The starting design is a 123-residue nanobody modelled against a DUF1653 domain-containing protein from Halodesulfovibrio. Every verdict on binding here comes from a prediction, as does every structure; nothing is measured.

Target: MYYRHFKGKFYQTVAEALDTTTEEVVVIYRTLYASDHVWFTRPAAEFYGEKELADGTHVKRFAPVEKDQLPHEVQEYLKKHPVQGFL

Starting design: QVQLQESGGGLVQAGGSLRLSCTTSGRTSNIDEYSWFRQAPGEEREFVGAILVGSDYTYYADSVKGRFTISRDNAKNTFYLQMNSLKTEDTAVYYCAAKEDSYDDDNDDPDYWGQGTQVTVSS

Predicted starting complex, target first:
């Protein structure tokens, strides 16, 4: 599943896991751009939740995007960096 | 490091318009948000508006919504605050600011600040 962060960058979710310390479900996701750190986790409630901007409006933190609606450069990144490259 | 320099401040009559500029330089590639703040004498610095770099989404404090507009000119490394229908309560020192991308996307605190430019709205 592909997502656009409210700051305009793109990510892919690959799995969910249980954090054994907090007992919360976390989303495991990666950047769809070059970065020093590619892999992230975040509680599912935050990932699928909203960000309150400084004007009090709420936006989705990560908005779902279909693969064919990703920007061309992001689709090219996906071709070069398949998920299996880190497992 | 990112450097920010405001320009375009001055004296303007109520109901008038003024455009502030913020020129950016240095390592701007990691900046994800540019913003404007203002501070009147004896007041806390307050948020005016911001632009998210990746999406060009803009958002504003209620006190300026509909009157102020933020825009960018990437070729000039500059972003702007267009202020219309100015009121005496808009009198303040205006600061531009920049925030680096960080993993904490709930932290909106800017990392870099300009020196400020005075805007005075006379009645």
């Amino acid at each position: 599943m592909y997502y656009r962060h409210f700051k305009g960058k793109f990510y892919q979710t690959v799995a969910e896991a249980l954090d054994t310390t907090t007992e919360e479900v976390v989303v495991i996701y990666r950047t769809l751009y070059a970065s020093d750190h590619v892999w992230f986790t975040r509680p599912a409630a935050e990932f699928y939740g909203e960000k309150e901007l400084a004007d009090g409006t709420h936006v989705k933190r990560f908005a779902p995007v279909e693969k064919d609606q990703l920007p061309h450069e992001v689709q090219e990144y996906l071709k070069k960096h398949p998920v299996q490259g880190f497992l | 490091q990112v450097q920010l320099q405001e320009s375009g401040g001055g004296l303007v009559q109520a109901g008038g318009s003024l455009r502030l500029s913020c020129t950016t330089s240095g390592r701007t590639s990691n900046i994800d948000e540019y913003s404007w703040f203002r501070q009147a004498p004896g007041e806390e610095r307050e948020f005016v508006g911001a632009i998210l770099v990746g999406s060009d989404y803009t958002y504003y404090a209620d006190s300026v919504k509909g009157r102020f507009t933020i825009s960018r000119d990437n070729a000039k490394n500059t972003f702007y605050l267009q202020m219309n229908s100015l009121k005496t309560e808009d009198t303040a020192v205006y600061y531009c600011a920049a925030k680096e991308d960080s993993y904490d996307d709930d932290n909106d605190d800017p990392d870099y600040w300009g020196q400020g430019t005075q805007v005075t709205v006379s009645s």

Residues are numbered sequentially along each chain, not by an antibody scheme, and belong to the binder unless assigned to the target.

The nanobody sets acidic loops against a basic surface of strands and loops. Asp32 in CDR1 pairs with target Lys7, while CDR3 aspartates meet target Lys9, Arg42, Lys51 and Arg61. CDR2 lies against target Phe6, Lys7 and the stretch from Leu53 to Asp55. From the framework, Phe47 touches target Ala54 and Lys65 pairs with target Asp55. This design is the first lead.

## Round 1: position 105

Asp105→Tyr in CDR3 is predicted to impair binding. The aspartate forms salt bridges with target Arg42 and Arg61, hydrogen-bonds to target His5 and rests against target Phe6. The variant cannot be placed reliably, plausibly because a bulky, neutral ring fits poorly where a compact carboxylate meets arginines.

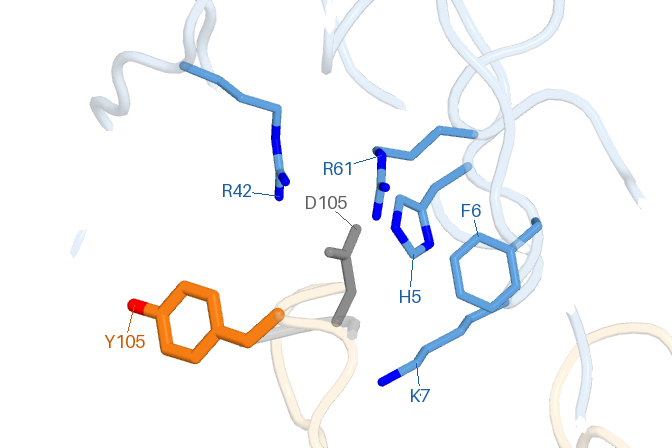
Asp105→Tyr, overlaid on the earlier pose, with the old side chain gray, the new one orange and target His5, Phe6, Lys7, Arg42 and Arg61 blue. The close-ups each come from a single predicted structure, whose polar contacts are dashed; the text follows the consensus of the predictions, so the two can differ.

## Round 2: position 59

Tyr59→Asn in CDR2 ranks about level with the current lead, which stays. Tyrosine lies across target Leu53, Ala54 and Asp55, whereas asparagine reaches only the last of these. The smaller footprint has no evident cost, which the contacts alone do not explain.

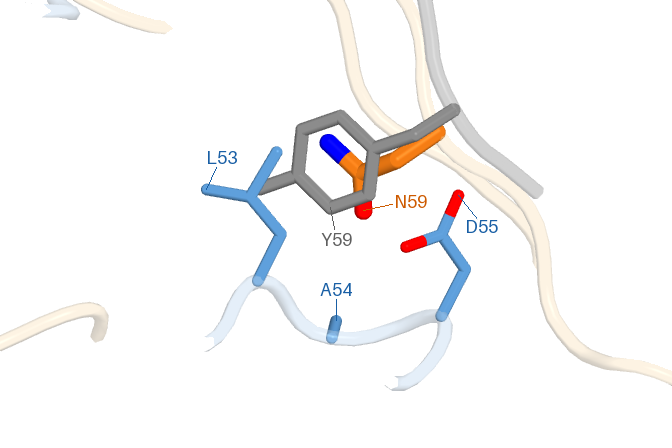
Tyr59→Asn beside target Leu53, Ala54 and Asp55.

## Round 3: position 59

With Tyr59→Glu, the modelled interface deteriorates sharply. No dependable arrangement emerges, but the swap would put a negative charge near target Asp55. Since neutral asparagine is tolerated, repulsion is a likelier cause than loss of the ring.

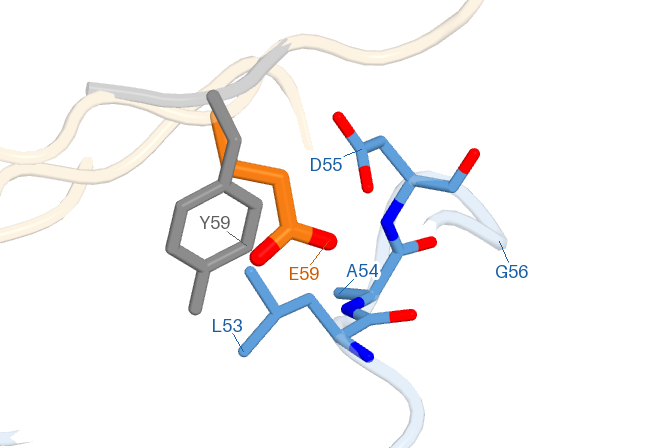
Tyr59→Glu, overlaid on the earlier pose, with target Leu53 through Gly56.

## Round 4: position 103

Tyr103→Ser in CDR3 makes the design less likely to bind, by the model. The tyrosine leans on target His37 and Phe40. Serine is probably too small to cover those rings, though the variant's position is uncertain.

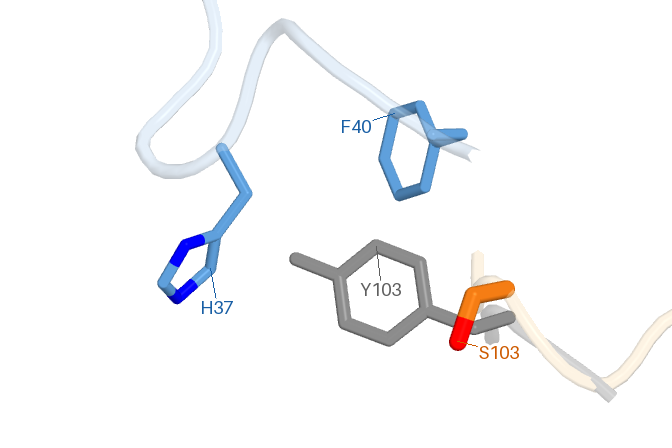
Tyr103→Ser near target His37 and Phe40.

## Round 5: position 59

Tyr59→Trp ranks lower. Tryptophan is aromatic like tyrosine, yet the model finds no convincing fit for the variant. Its larger ring system may be hard to accommodate against target Leu53 through Asp55.

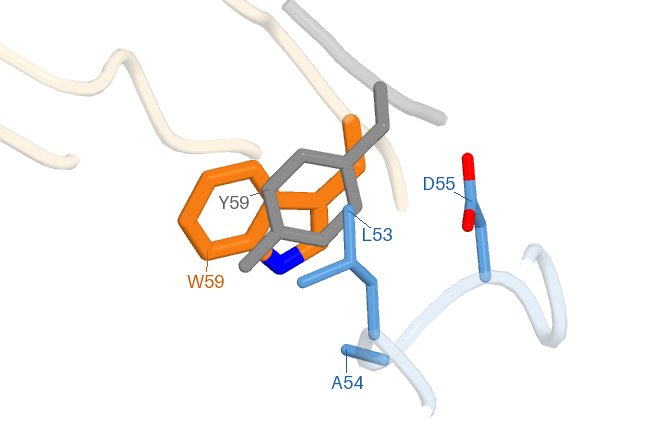
Tyr59→Trp beside target Leu53, Ala54 and Asp55.

## Round 6: position 108

The CDR3 swap Asp108→Gly is predicted to impair binding. It removes the carboxylate that pairs with target Lys51 and leaves the complex poorly defined. Both the missing charge and glycine's extra backbone freedom could contribute.

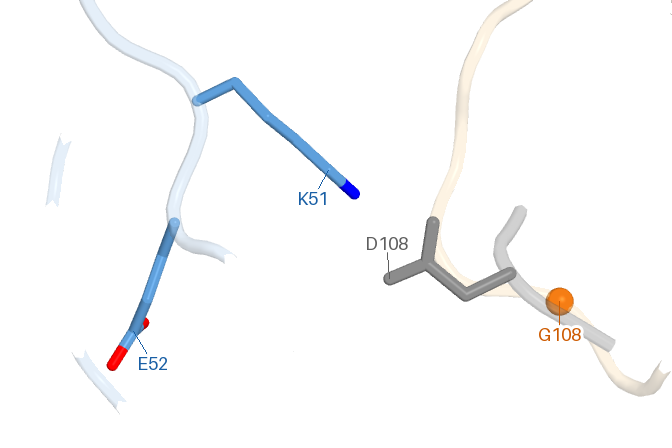
Asp108→Gly, overlaid on the earlier pose, with target Lys51 and Glu52.

## Round 7: position 59

With Tyr59→Phe, the modelled interface improves, and this variant becomes the current lead. Phenylalanine covers target Leu53, Ala54 and Asp55 just as tyrosine does, so the contacts do not explain the gain. One possibility is that tyrosine's hydroxyl sheds water without finding a good partner, offsetting the benefit of its ring. That would also fit the neutral result with asparagine.

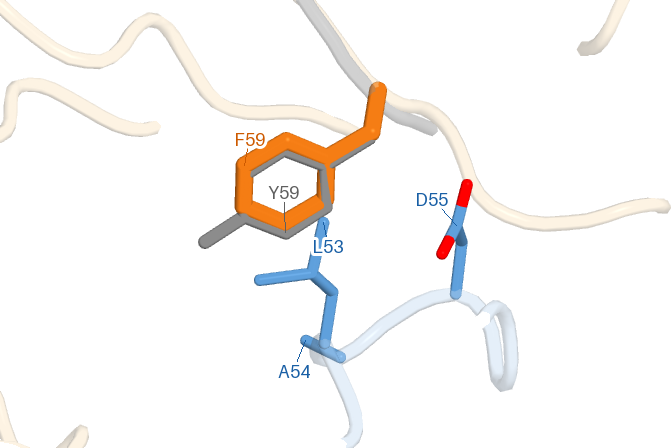
Tyr59→Phe beside target Leu53, Ala54 and Asp55.

## Round 8: position 52

Leu52→Val in CDR2 ranks far lower than the current lead. Leucine makes a hydrophobic contact with target Phe6, and the valine variant has no trustworthy placement. Valine is also nonpolar, but it is shorter and branches nearer the backbone, so reach or shape probably matters.

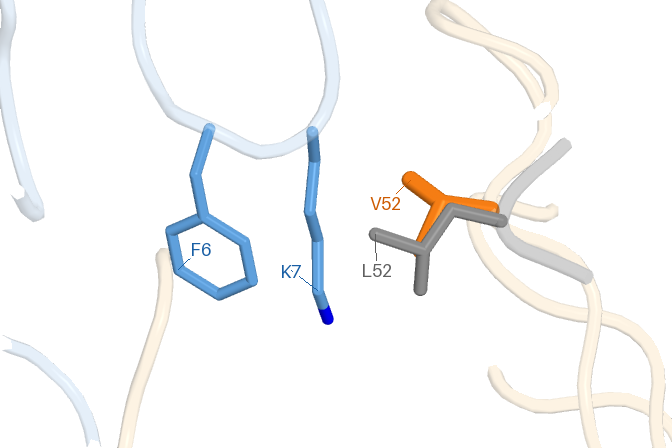
Leu52→Val near target Phe6 and Lys7.

## Round 9: position 103

After Tyr103→Gly, the design is far less likely to bind, by the model. In the current lead the tyrosine rests on target Phe40; without it, the prediction does not settle. Glycine offers no side chain to bury and may also loosen CDR3.

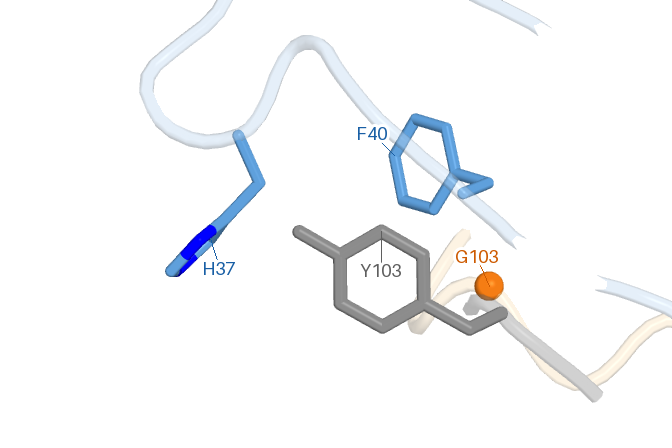
Tyr103→Gly, overlaid on the earlier pose, with target His37 and Phe40.

## Round 10: position 103

Tyr103→Asp is predicted to impair binding severely. Aspartate still touches target Phe40, but keeping a contact does not preserve its chemistry. A short, strongly hydrated carboxylate is presumably a poor substitute for a ring against this nonpolar side chain.

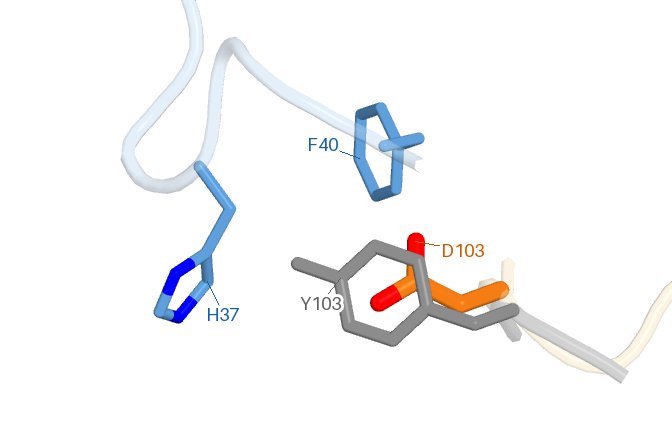
Tyr103→Asp near target His37 and Phe40.

## Round 11: position 103

Tyr103→His ranks lower. Histidine retains the contact with target Phe40. Its smaller, more polar ring may replace part of tyrosine's surface, which would account for a milder loss than with glycine or aspartate.

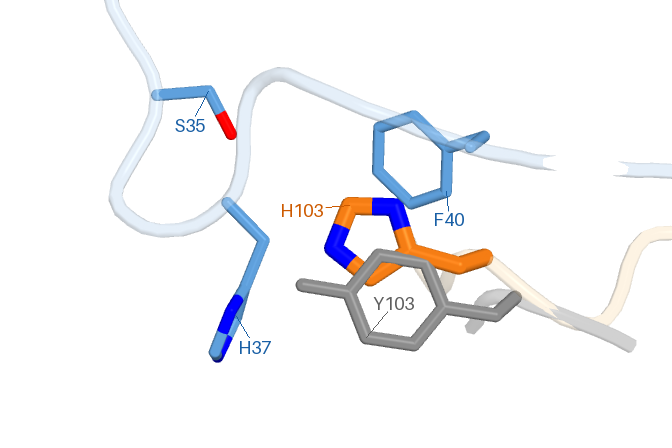
Tyr103→His with target Ser35, His37 and Phe40.

## Round 12: position 32

With Asp32→Tyr in CDR1, the modelled interface deteriorates greatly. The aspartate lies along target Lys7 and forms a salt bridge with it. The variant's contacts are uncertain, but tyrosine cannot supply that charge, and its bulk may crowd the loop.

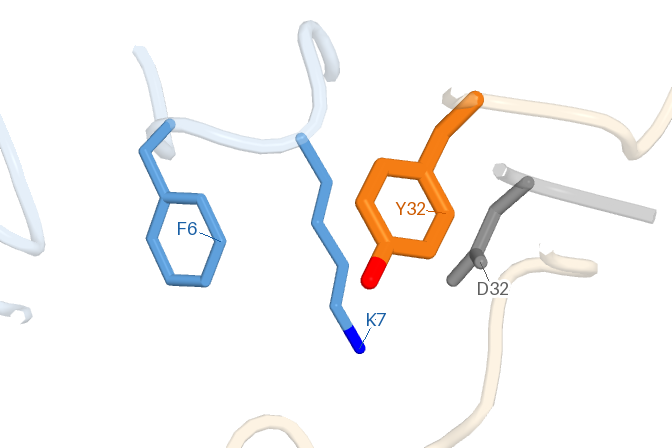
Asp32→Tyr near target Phe6 and Lys7.

## Round 13: position 99

Lys99→Leu in CDR3 ranks far lower. The lysine sits near target Lys7, an apparent repulsion, while leucine only grazes that residue. Elsewhere, Tyr103 gains contact with target His37, but the backbone hydrogen bond between Asp105 and target Lys51 disappears. Lys99 may help organize its own acidic loop, so a nearby like charge is not necessarily worth removing.

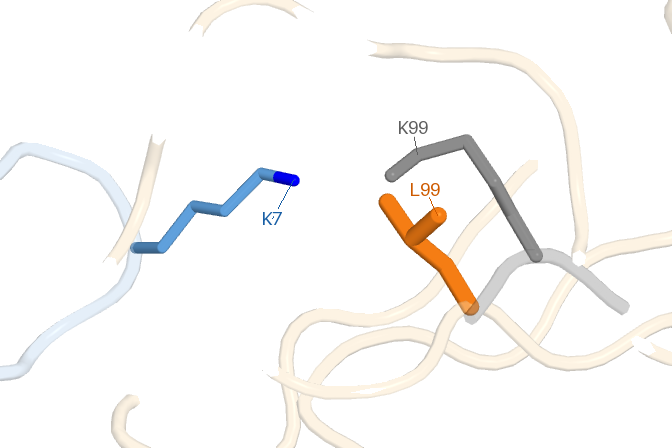
Lys99→Leu beside target Lys7.

## Round 14: position 105

Asp105→Ser leaves the design less likely to bind, by the model. Serine gives up the network with target His5, Phe6, Arg42 and Arg61 and merely brushes target Lys51. Neighboring Asp106 also loses its bonds to target Lys51 and Arg61.

New contacts, from Leu52 to target Lys7 and from Tyr103 to target Ser35 and His37, do not compensate. With both small and large neutral replacements ranking lower, the charge looks important.

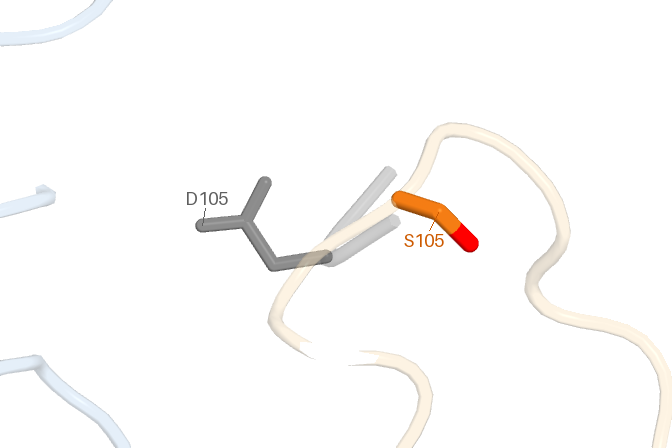
Asp105→Ser, with the old binder overlaid on the new pose and no target residue near enough to draw.

## Round 15: position 103

Tyr103→Glu is predicted to impair binding. Glutamate stays against target Phe40, while Asp106 now lies near the like-charged target Glu46. The loss is smaller than with aspartate, perhaps because the longer side chain offers more nonpolar surface and can hold its charge farther from the ring.

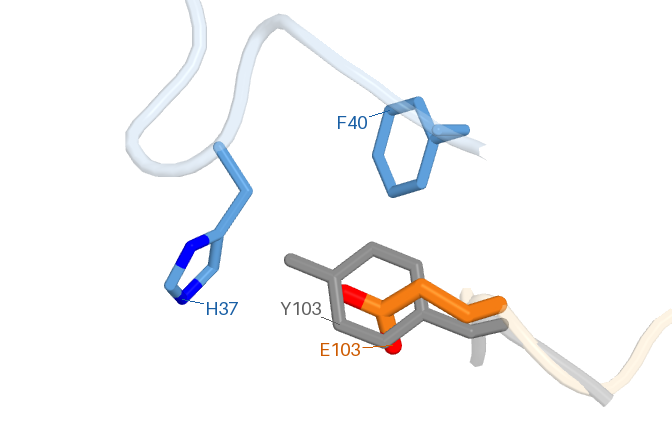
Tyr103→Glu near target His37 and Phe40.

## Round 16: position 102

The modelled interface deteriorates with Ser102→Lys in CDR3. Serine only skims target Lys7, and lysine finds no lasting partner. Asp105 loses its hold on target His5 and Phe6, although Leu52, Tyr103 and Asp104 pick up target Lys7, His37 and His5, respectively. A long, positive side chain near this basic surface may shift the loop.

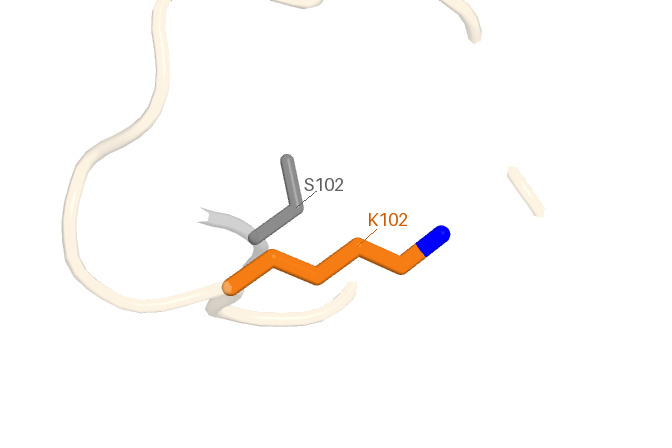
Ser102→Lys, with no target residue near enough to draw.

## Round 17: position 54

Gly54→Val in CDR2 is predicted to improve binding, and it joins Phe59 in the current lead. Glycine makes only glancing contact with target Lys7 and Gly8, whereas valine settles against target Gly8 and Lys9. Leu52 loses contact with target Phe6, and Tyr57 with target Leu53. The new packing apparently outweighs these losses, perhaps because the target's glycine leaves room for a close approach.

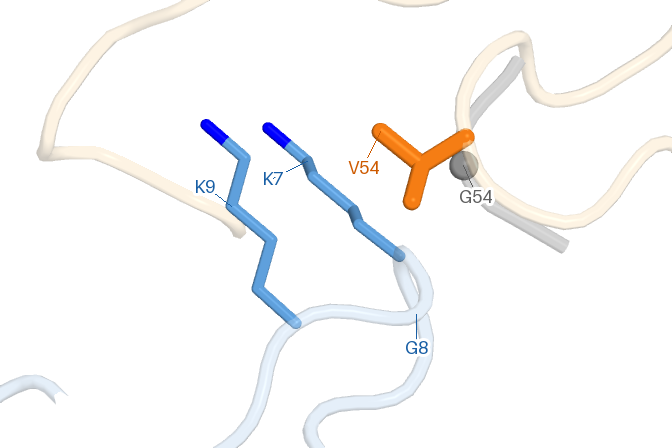
Gly54→Val beside target Lys7, Gly8 and Lys9.

## Round 18: position 101

Asp101→Glu in CDR3 leaves predicted binding essentially unchanged and is not carried forward. In the current lead the aspartate pairs with target Lys7; glutamate pairs with target Lys9 instead, and Lys99 is no longer close to target Lys7. Exchanging lysine partners appears to be an even trade.

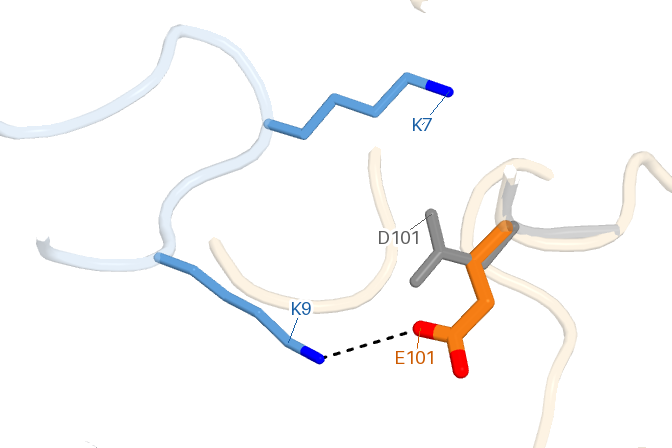
Asp101→Glu with target Lys7 and Lys9.

## Round 19: position 55

With Ser55→Ala in CDR2, the design is more likely to bind, by the model, and becomes the current lead. Serine scarcely meets target Lys7 and Gly8. Alanine nestles against target Lys7, their backbones form a hydrogen bond, and Leu52 regains target Phe6. Since serine has the same backbone groups, the methyl side chain probably helps by letting the loop sit closer.

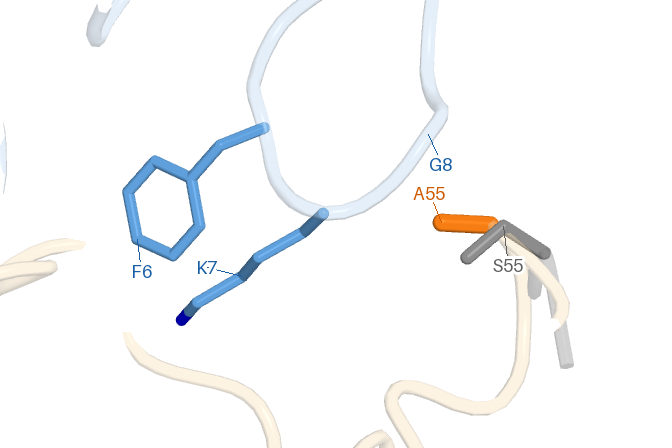
Ser55→Ala with target Phe6, Lys7 and Gly8.

## The resulting design

The best design of the series carries Gly54→Val + Ser55→Ala + Tyr59→Phe, all in CDR2. It ranks far higher than the start, and its interface is predicted with confidence.

Final design: QVQLQESGGGLVQAGGSLRLSCTTSGRTSNIDEYSWFRQAPGEEREFVGAILVVADYTFYADSVKGRFTISRDNAKNTFYLQMNSLKTEDTAVYYCAAKEDSYDDDNDDPDYWGQGTQVTVSS

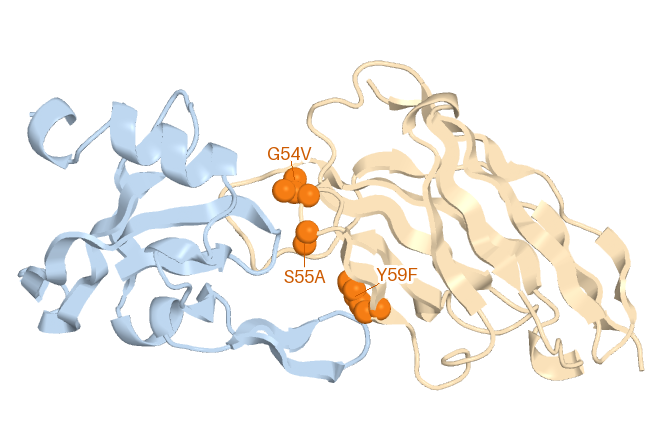
The whole final complex, with the target pale blue, the binder pale orange and the side chains that differ from the start as orange spheres.

The predictions favor a binder that meets this target's basic residues with carboxylates. Asp105 sits at the center, against target His5, Arg42 and Arg61, while Asp32 pairs with target Lys7 and Asp108 with target Lys51. Position 101 accepts either acidic residue. Asp106 and the framework's Phe47 and Lys65 also make contacts, but no swap tests them.

Around those charges, the model prefers closely sized, largely nonpolar side chains: Leu52 at target Phe6, Val54 and Ala55 along target Lys7 through Lys9, Phe59 over target Leu53 through Asp55, and Tyr103 on target Phe40. It also favors keeping Lys99 despite its positive neighbor.

The predictions argue against removing the acids at binder positions 32, 105 and 108, shortening Leu52, or putting lysine at 102 or tryptophan at 59. Small or more polar replacements for Tyr103 also rank lower. Negative charge appears useful only where a basic partner awaits it, and is disfavored at binder positions 59 and 103, which face acidic or nonpolar parts of the target.